The surface that this nanobody covers is made of a strand near the target's N terminus, a short loop and two helices, with hydrophobic side chains lying among charged ones. The target is a RelE/ParE family toxin from a type II toxin-antitoxin system of the Caulobacteraceae. Every structure and outcome described here is computed, and none rests on a binding measurement.

Target sequence: MKRRVVLARAVERDLVRLSDFLAGKSPQAARRSADAIKAAVRSLETFALRGRVTASDLRELNVDFGRDGYVIQYRVEPEIVLVLRISHALEDREP

Starting nanobody: QVQLQESGGGLVQAGGSLRLSCAASERTRSPFAMGWFRQGPGKEREFAAAILLWFGDTYYADSVKGRFTISRDNDKNTVYLQMNSLKPDDTAVYYCAAPVVLDLGLYNRLDQYDYWGQGTQVTVSS

Backbone model:
């Protein structure tokens, strides 16, 4: 079953923050990072349940990149996957 | 909040080319995506092209595929629509648009776009 992937408003700021961090260090790394995040987000169209359950209706998908990678926080709904946040793995995602 | 400004419209002979520009406001970060829509005389506004700014993917309506190319400025919040091999049927007001929430599957729907420019007229004479 295939779902549409929707990126919530907060993800816009997340993507800018993640891009600014890498672009200041390596433009090449920023490009590879974007490719890794894109592939992971796209995979949720088909494999929405691949991320681990973290709360009642929330899941997290780890994205391998460099030493630490990224975490995609998302929710699965009947027709869509709603991506709520994307973070560097070292960022505090809690409460 | 994004403010959009189109430019580059005008009158051109059939077979000619024009390049449209859409600048996003510096008051906000780059939007997820920018799309181009067009409205011809007596017609409804229709999808022409879109680009996912973070991911780089591009999409085109069948009616413009192969003739139009959407691109972005590396250093600016500006998106371009290069229109080649223009036909009289391409005559329209061209609007750029940006969403607040990006649905990767619905990039070609009007109701997925929240911010709109005022439009720029393109007229293709035979």
């Amino acid at each position: 079953m295939k779902r549409r992937v929707v990126l919530a408003r907060a993800v816009e700021r997340d993507l800018v923050r993640l891009s600014d961090f890498l672009a200041g260090k390596s433009p090449q790394a920023a490009r590879r990072s974007a490719d890794a995040i894109k592939a992971a987000v796209r995979s949720l169209e088909t494999f929405a349940l691949r991320g681990r359950v973290t709360a009642s209706d929330l899941r997290e998908l780890n994205v391998d990149f460099g030493r630490d990678g990224y975490v995609i926080q998302y929710r699965v709904e009947p027709e869509i996957v709603l991506v709520l946040r994307i973070s560097h793995a070292l960022e505090d995602r809690e409460p | 909040q994004v403010q959009l400004q189109e430019s580059g419209g005008g009158l051109v002979q059939a077979g000619g080319s024009l390049r449209l520009s859409c600048a996003a406001s510096e008051r906000t970060r780059s939007p997820f995506a920018m799309g181009w829509f067009r409205q011809g005389p007596g017609k409804e506004r229709e999808f022409a092209a879109a680009i996912l700014l973070w991911f780089g993917d591009t999409y085109y309506a069948d009616s413009v595929k192969g003739r139009f190319t959407i691109s972005r400025d590396n250093d600016k919040n500006t998106v371009y629509l290069q229109m080649n091999s223009l036909k009289p049927d391409d005559t329209a007001v061209y609007y750029c648009a940006a969403p607040v929430v990006l649905d990767l599957g619905l990039y070609n729907r009007l109701d997925q776009y929240d911010y709109w420019g005022q439009g720029t007229q393109v007229t293709v004479s035979s």

Residues are numbered sequentially along each chain, not by an antibody scheme. Mutations are always in the binder. Each round modifies the best design so far, called the reference, which stays in place unless a variant improves on it.

Round 1 makes W54S in CDR2, where the tryptophan rests against helix residues L15 and S19 of the target. The variant is predicted to associate far less readily than the reference. Serine reaches only L15, and although binder F32 and F55 pick up contacts, F55 loses its backbone hydrogen bond to target K38. A small polar group probably leaves too much hydrophobic surface uncovered.

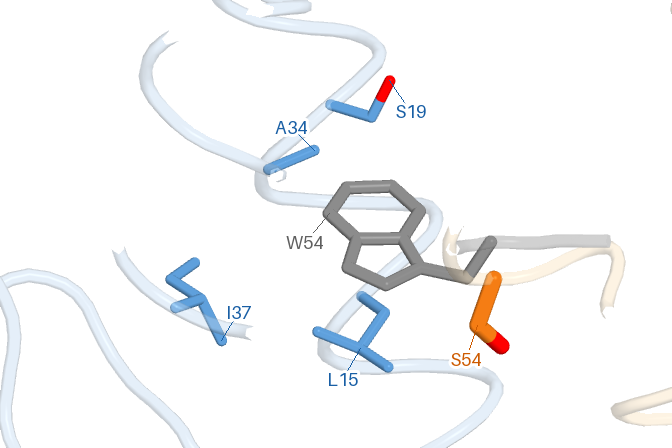
W54S beside L15, S19, A34 and I37, with the old side chain gray, the new one orange and target residues blue, as in all close-ups. Each close-up shows one of several predicted models, with close polar atoms joined by dashes; a bond that most other predictions lack is treated as absent in the text.

Round 2 replaces the same tryptophan with an acid, W54E. This greatly weakens predicted binding. No reliable complex emerges, so the new contacts are unknown, but placing a charge beside target L15 is likely to be costly.

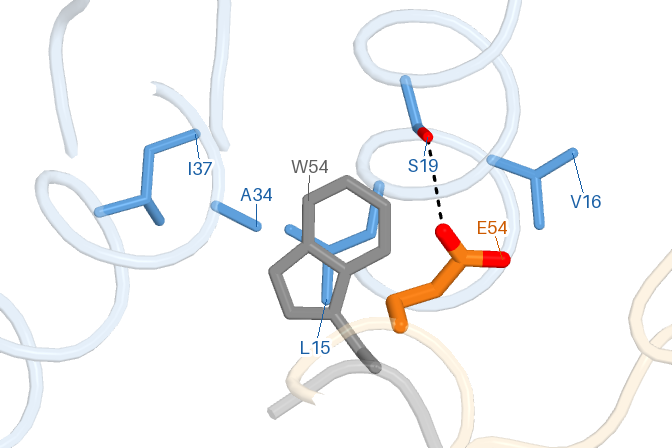
W54E with target L15, V16, S19, A34 and I37.

Round 3 tries L104I in CDR3. The leucine touches target V5 and pairs with it through a backbone hydrogen bond. Set against the reference, the variant's modelled binding is judged worse. Both interactions survive, and binder K76 gains a hydrogen bond to target S19, so the contacts do not explain the loss.

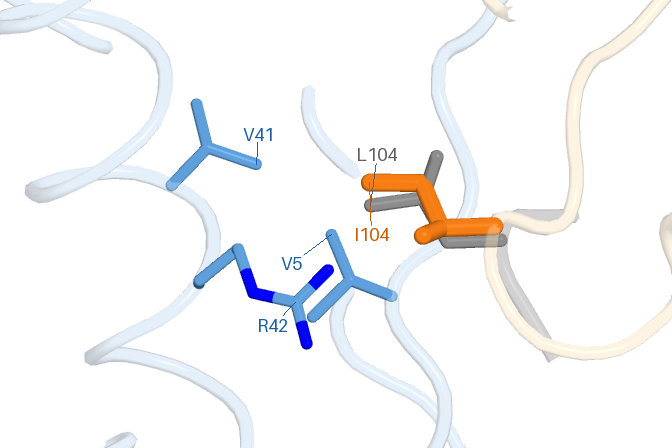
L104I with target V5, V41 and R42.

Round 4 makes V100I, enlarging a CDR3 residue that leans on target R9. With this mutation, the binder is expected to hold the target about as strongly. Isoleucine meets the same arginine, and its extra carbon apparently adds little.

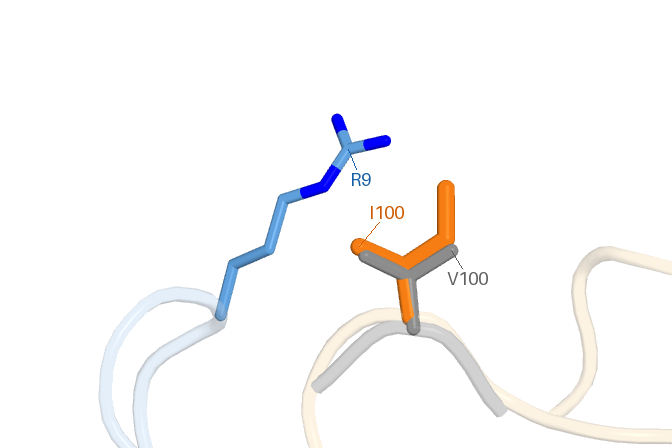
V100I beside target R9.

Round 5 combines P31E, F32Y and L102A. In CDR1, P31 grazes target E12, while F32 nestles among L7, A8, V11, E12 and L15. In CDR3, L102 lies against target L7 and hydrogen-bonds to its backbone. In a phrase, the prediction is much worse. E31 gains a backbone hydrogen bond to E12 and touches V16, but Y32 retains only L7 and E12, and A102 keeps just its backbone bond. Lost hydrophobic packing is a plausible cause, though no single mutation can be blamed.

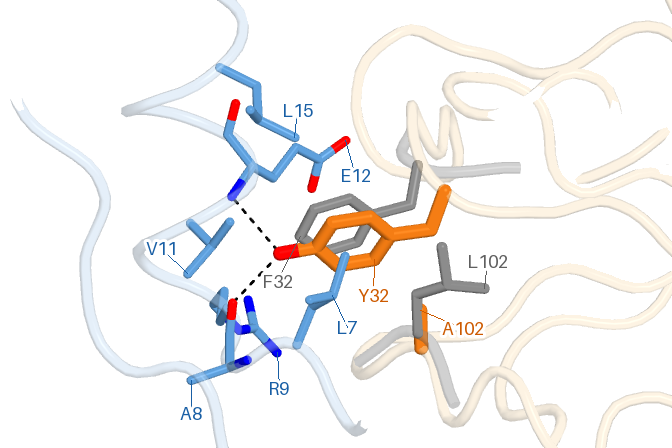
F32Y and L102A with target L7, A8, R9, V11, E12 and L15.

Round 6 brings together L52V, F55Y and L102F. L52 brushes target R42, F55 contacts L7, I37 and K38, and L102 covers L7. Predicted engagement of the target falls sharply. The variant cannot be placed with confidence; crowding near L7 is conceivable, but the three effects cannot be separated.

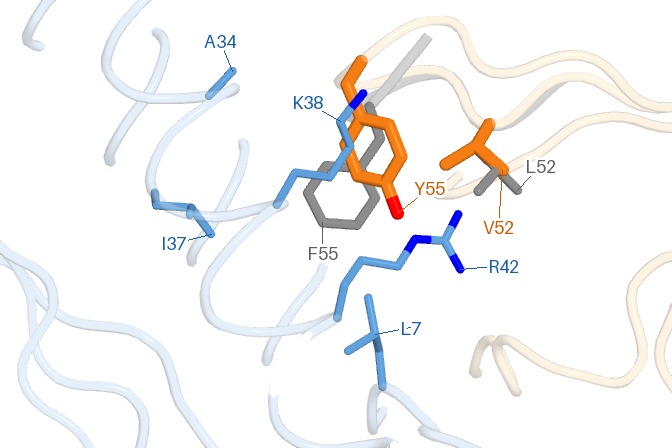
F55Y and L52V, laid onto the earlier design's pose, with target L7, A34, I37, K38 and R42.

Round 7 changes only the leucine paired with target L7, by L102I. The variant is expected to associate much less readily. Isoleucine keeps both the backbone bond and the side-chain contact, which leaves the drop unexplained. Branching closer to the backbone may fit this spot poorly.

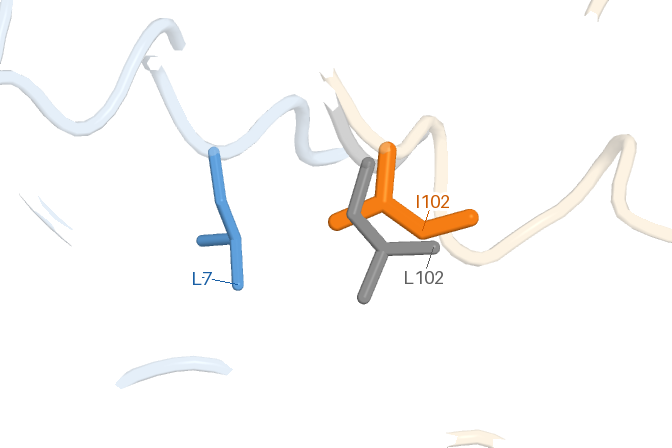
L102I against target L7.

Round 8 makes D103F. This CDR3 aspartate forms a salt bridge with target R4 and also touches V6. The mutation severely weakens computed binding, and no dependable pose is found. Phenylalanine cannot offset the arginine's charge, and its bulk may also disturb the pairing along the strand.

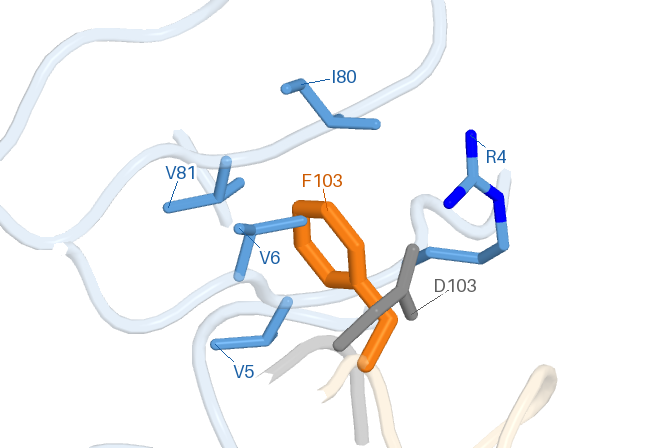
D103F, laid onto the earlier design's pose, with target R4, V5, V6, I80 and V81.

Round 9 joins R29H, F32W and Y59W. R29 in CDR1 skims target E12, F32 fills the patch between L7 and L15, and Y59 in CDR2 hydrogen-bonds to R42. Predicted binding is rated below the reference's. H29 only grazes R9 and E12, W32 gains a backbone bond to E12 but gives up L15, and W59 loses the bond to R42. Any of these changes could contribute.

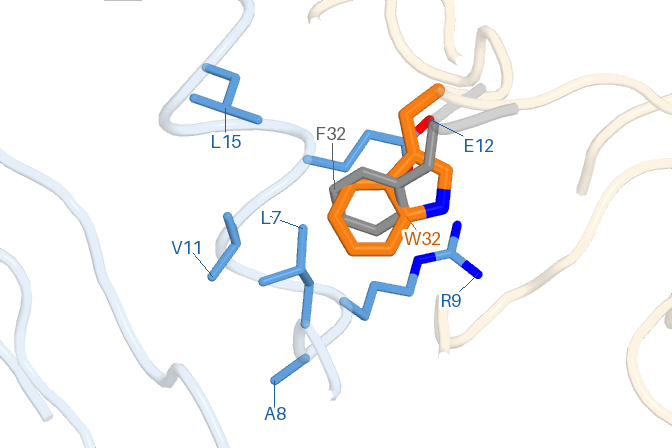
F32W with target L7, A8, R9, V11, E12 and L15.

Round 10 returns to the tryptophan on target L15 and S19 with W54F. So mutated, the binder is predicted to bind more strongly, and it becomes the reference. Phenylalanine keeps those partners and adds L18, L22, A34 and I37, although binder F55 lets go of L7. The smaller, wholly nonpolar ring seems to settle better between the helices, in a groove that serine and glutamate are ill suited to fill.

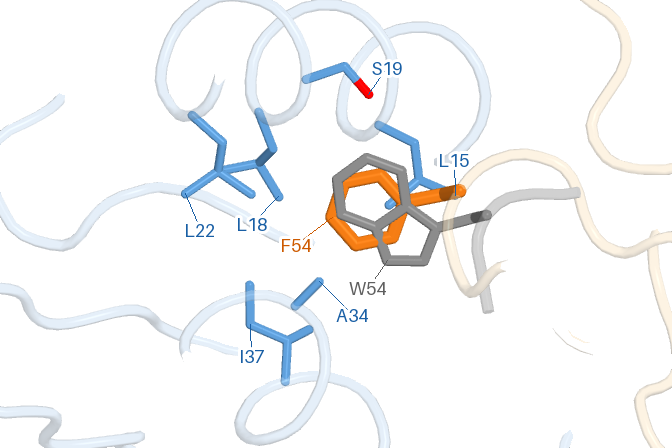
W54F among target L15, L18, S19, L22, A34 and I37.

Round 11 makes Y59F, removing the hydroxyl from the tyrosine that hydrogen-bonds to target R42. In a word, the predicted effect is neutral, and Y59 stays. Phenylalanine makes only glancing contact with R42, so the bond appears to be worth little, perhaps because water can replace it.

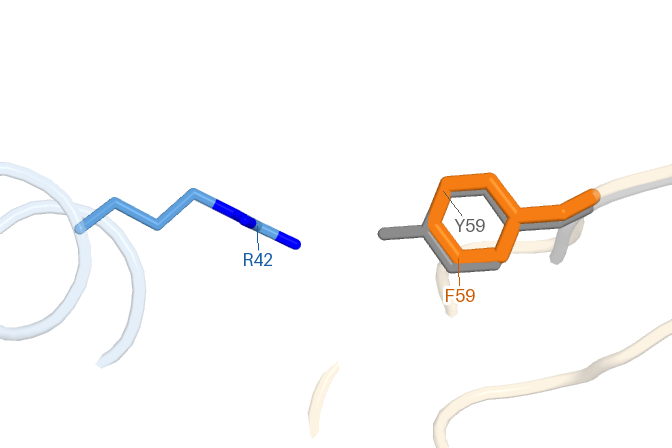
Y59F beside target R42.

Round 12 tries P31A at the proline that grazes target E12. Modelled engagement intensifies, and the mutation is carried forward. A31 touches L15, both A31 and F32 make backbone hydrogen bonds to E12, and binder R29 no longer sits close to the like-charged target R9. Removing proline frees a backbone NH and may let the loop reseat. E31 makes such a bond too in round 5, where accompanying mutations obscure its value.

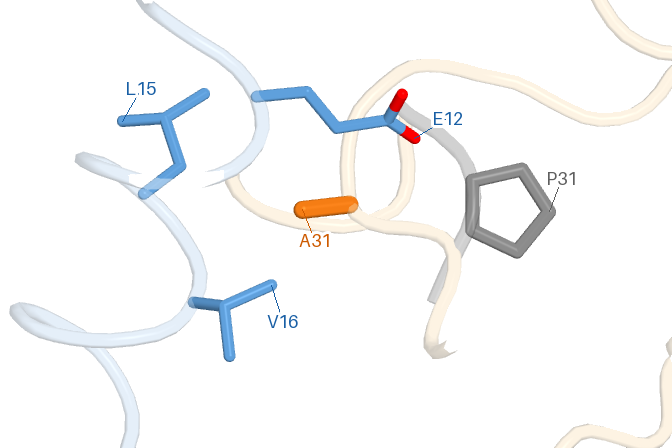
P31A with target E12, L15 and V16, the old binder laid onto the new pose.

Round 13 makes R29K. By now the arginine lies against target V16 and forms a salt bridge with D20. The variant is computed to associate about as readily as the reference, which keeps R29. Lysine reproduces both interactions, suggesting that either long, positive side chain serves.

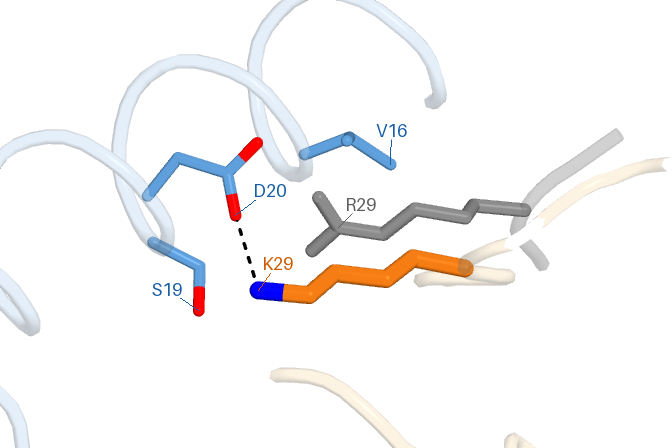
R29K with target V16, S19 and D20.

Round 14 combines S30N in CDR1 with G105A and Q112K in CDR3. S30 brushes target E12, and the other two have no stable contact. Together they strengthen predicted binding, and all three enter the reference. N30 still only brushes E12, A105 now touches target R4, and K112 comes near that same arginine despite their like charges. Alanine may add packing or stiffen the loop, but the credit belongs to the set.

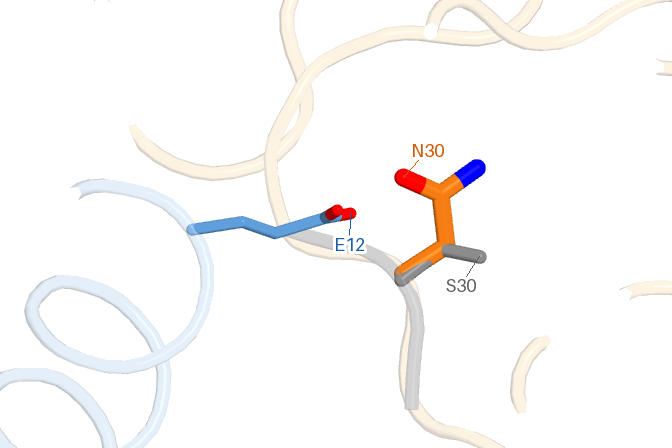
S30N beside target E12.

Round 15 restores tryptophan with F54W, where phenylalanine contacts target L15, L18, L22, A34 and I37. Computed binding is judged equivalent, and F54 remains. Tryptophan loses L18 and L22 but reaches K38 and hydrogen-bonds to S19 and the L15 backbone. Binder F55 shifts from I37 to L7 and V41, while D57 loses its salt bridge to K38 and Y59 its bond to R42. These exchanges may cancel, and the contrast with round 10 suggests that the preferred ring depends on the rest of the binder.

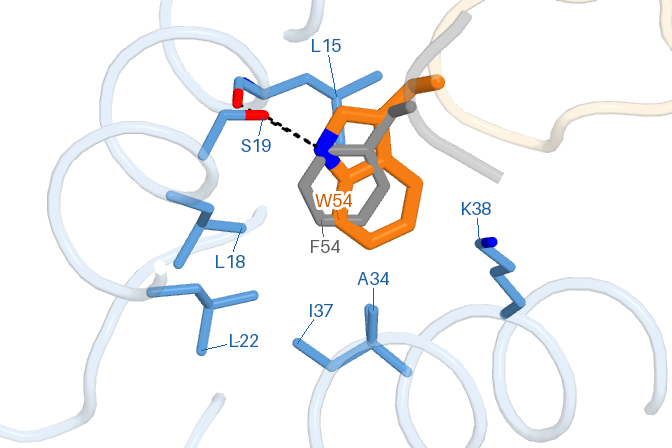
F54W among target L15, L18, S19, L22, A34, I37 and K38.

Round 16 alters CDR1 with R29D, N30D and F32N. R29 bridges to target D20, N30 skims E12, and F32 occupies the patch from L7 to L15. With these mutations, the binder is expected to bind far less strongly. D29 has no lasting partner, D30 and N32 make only faint contacts, and A31 loses L15. Acids near target E12 and D20, together with the missing ring, probably account for it in unknown shares.

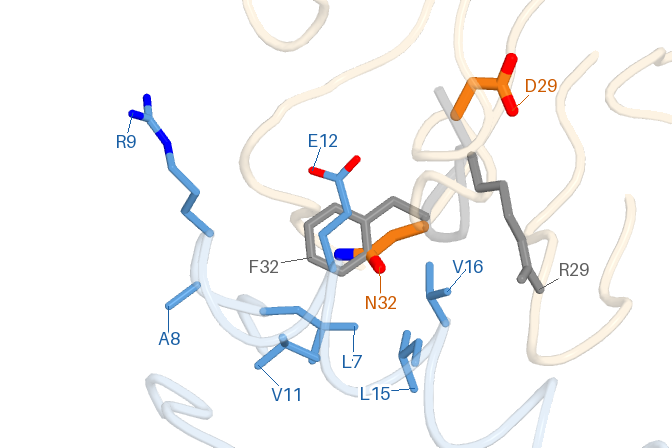
F32N and R29D with target L7, A8, R9, V11, E12, L15 and V16.

Round 17 makes L52M at the CDR2 leucine that just reaches target R42. The predicted effect is, in short, neutral, and L52 is retained. Methionine finds no consistent partner, as might be expected at the margin of the interface.

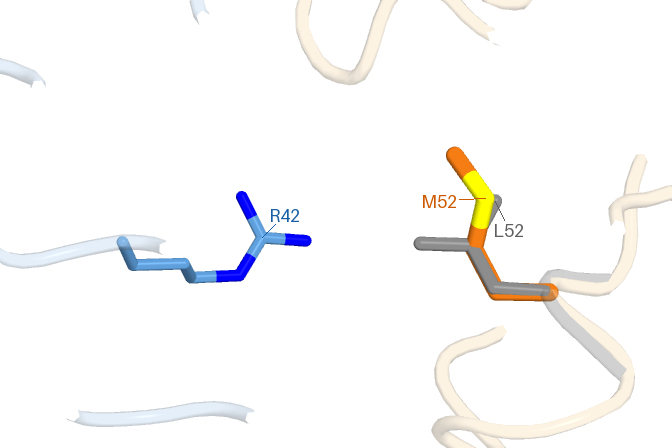
L52M near target R42.

Round 18 places L102Y at the leucine that covers and pairs with target L7. Predicted engagement wanes steeply. Tyrosine keeps the backbone bond but loses the side-chain contact. In CDR1, A31 loses L15, and F32 loses A8 and its bond to E12. The ring may displace the neighboring loop, and since isoleucine also fares badly, this site seems to require leucine's particular shape.

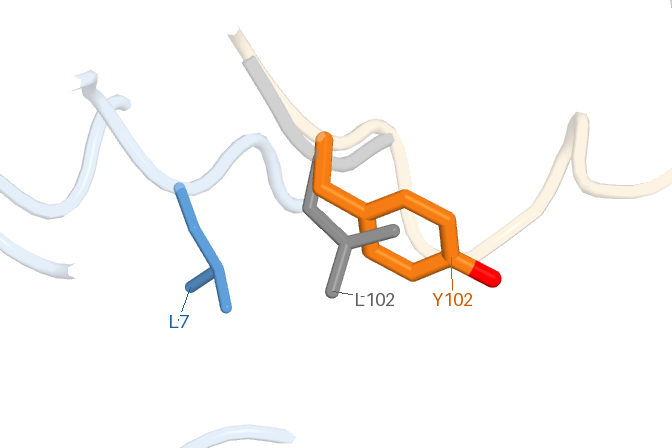
L102Y beside target L7.

The best design overall is that of round 14, carrying S30N, P31A, W54F, G105A and Q112K. It is predicted to bind far better than the starting nanobody, with a confidently modelled interface.

Final nanobody: QVQLQESGGGLVQAGGSLRLSCAASERTRNAFAMGWFRQGPGKEREFAAAILLFFGDTYYADSVKGRFTISRDNDKNTVYLQMNSLKPDDTAVYYCAAPVVLDLALYNRLDKYDYWGQGTQVTVSS

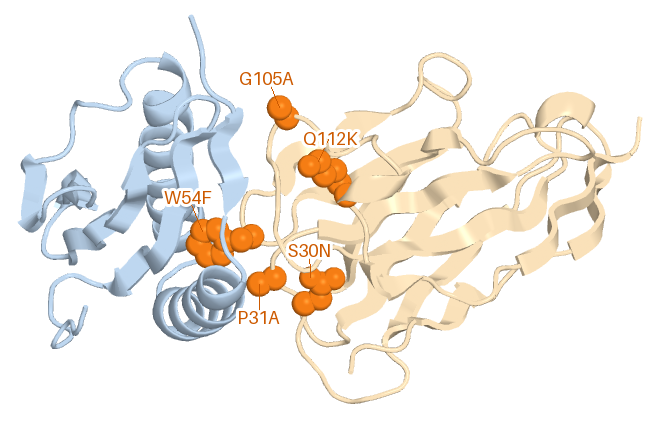
The final complex, with the target pale blue, the binder pale orange and side chains that differ from the start as orange spheres.

Along the target's strand, the predictions favor backbone pairing from binder L102 to target L7 and from L104 to V5, with leucine preferred over isoleucine at both. Between them, D103 supplies a negative charge for target R4. Between the helices they favor a large aromatic residue at binder position 54, either phenylalanine or, in the later background, tryptophan, with F55 alongside on target I37 and K38 and D57 bridging to K38 and R42.

In CDR1 they favor alanine over proline at 31, allowing backbone hydrogen bonds to target E12. F32 covers the patch from L7 to L15 and is best kept, although its replacements are tested only in combination. Arginine or lysine at 29 suits target D20, and binder positions 52, 59 and 100 tolerate the conservative changes tried singly. The predictions argue against a small polar or acidic residue at 54, an aromatic ring at 102 or 103, and making CDR1 acidic while removing its phenylalanine.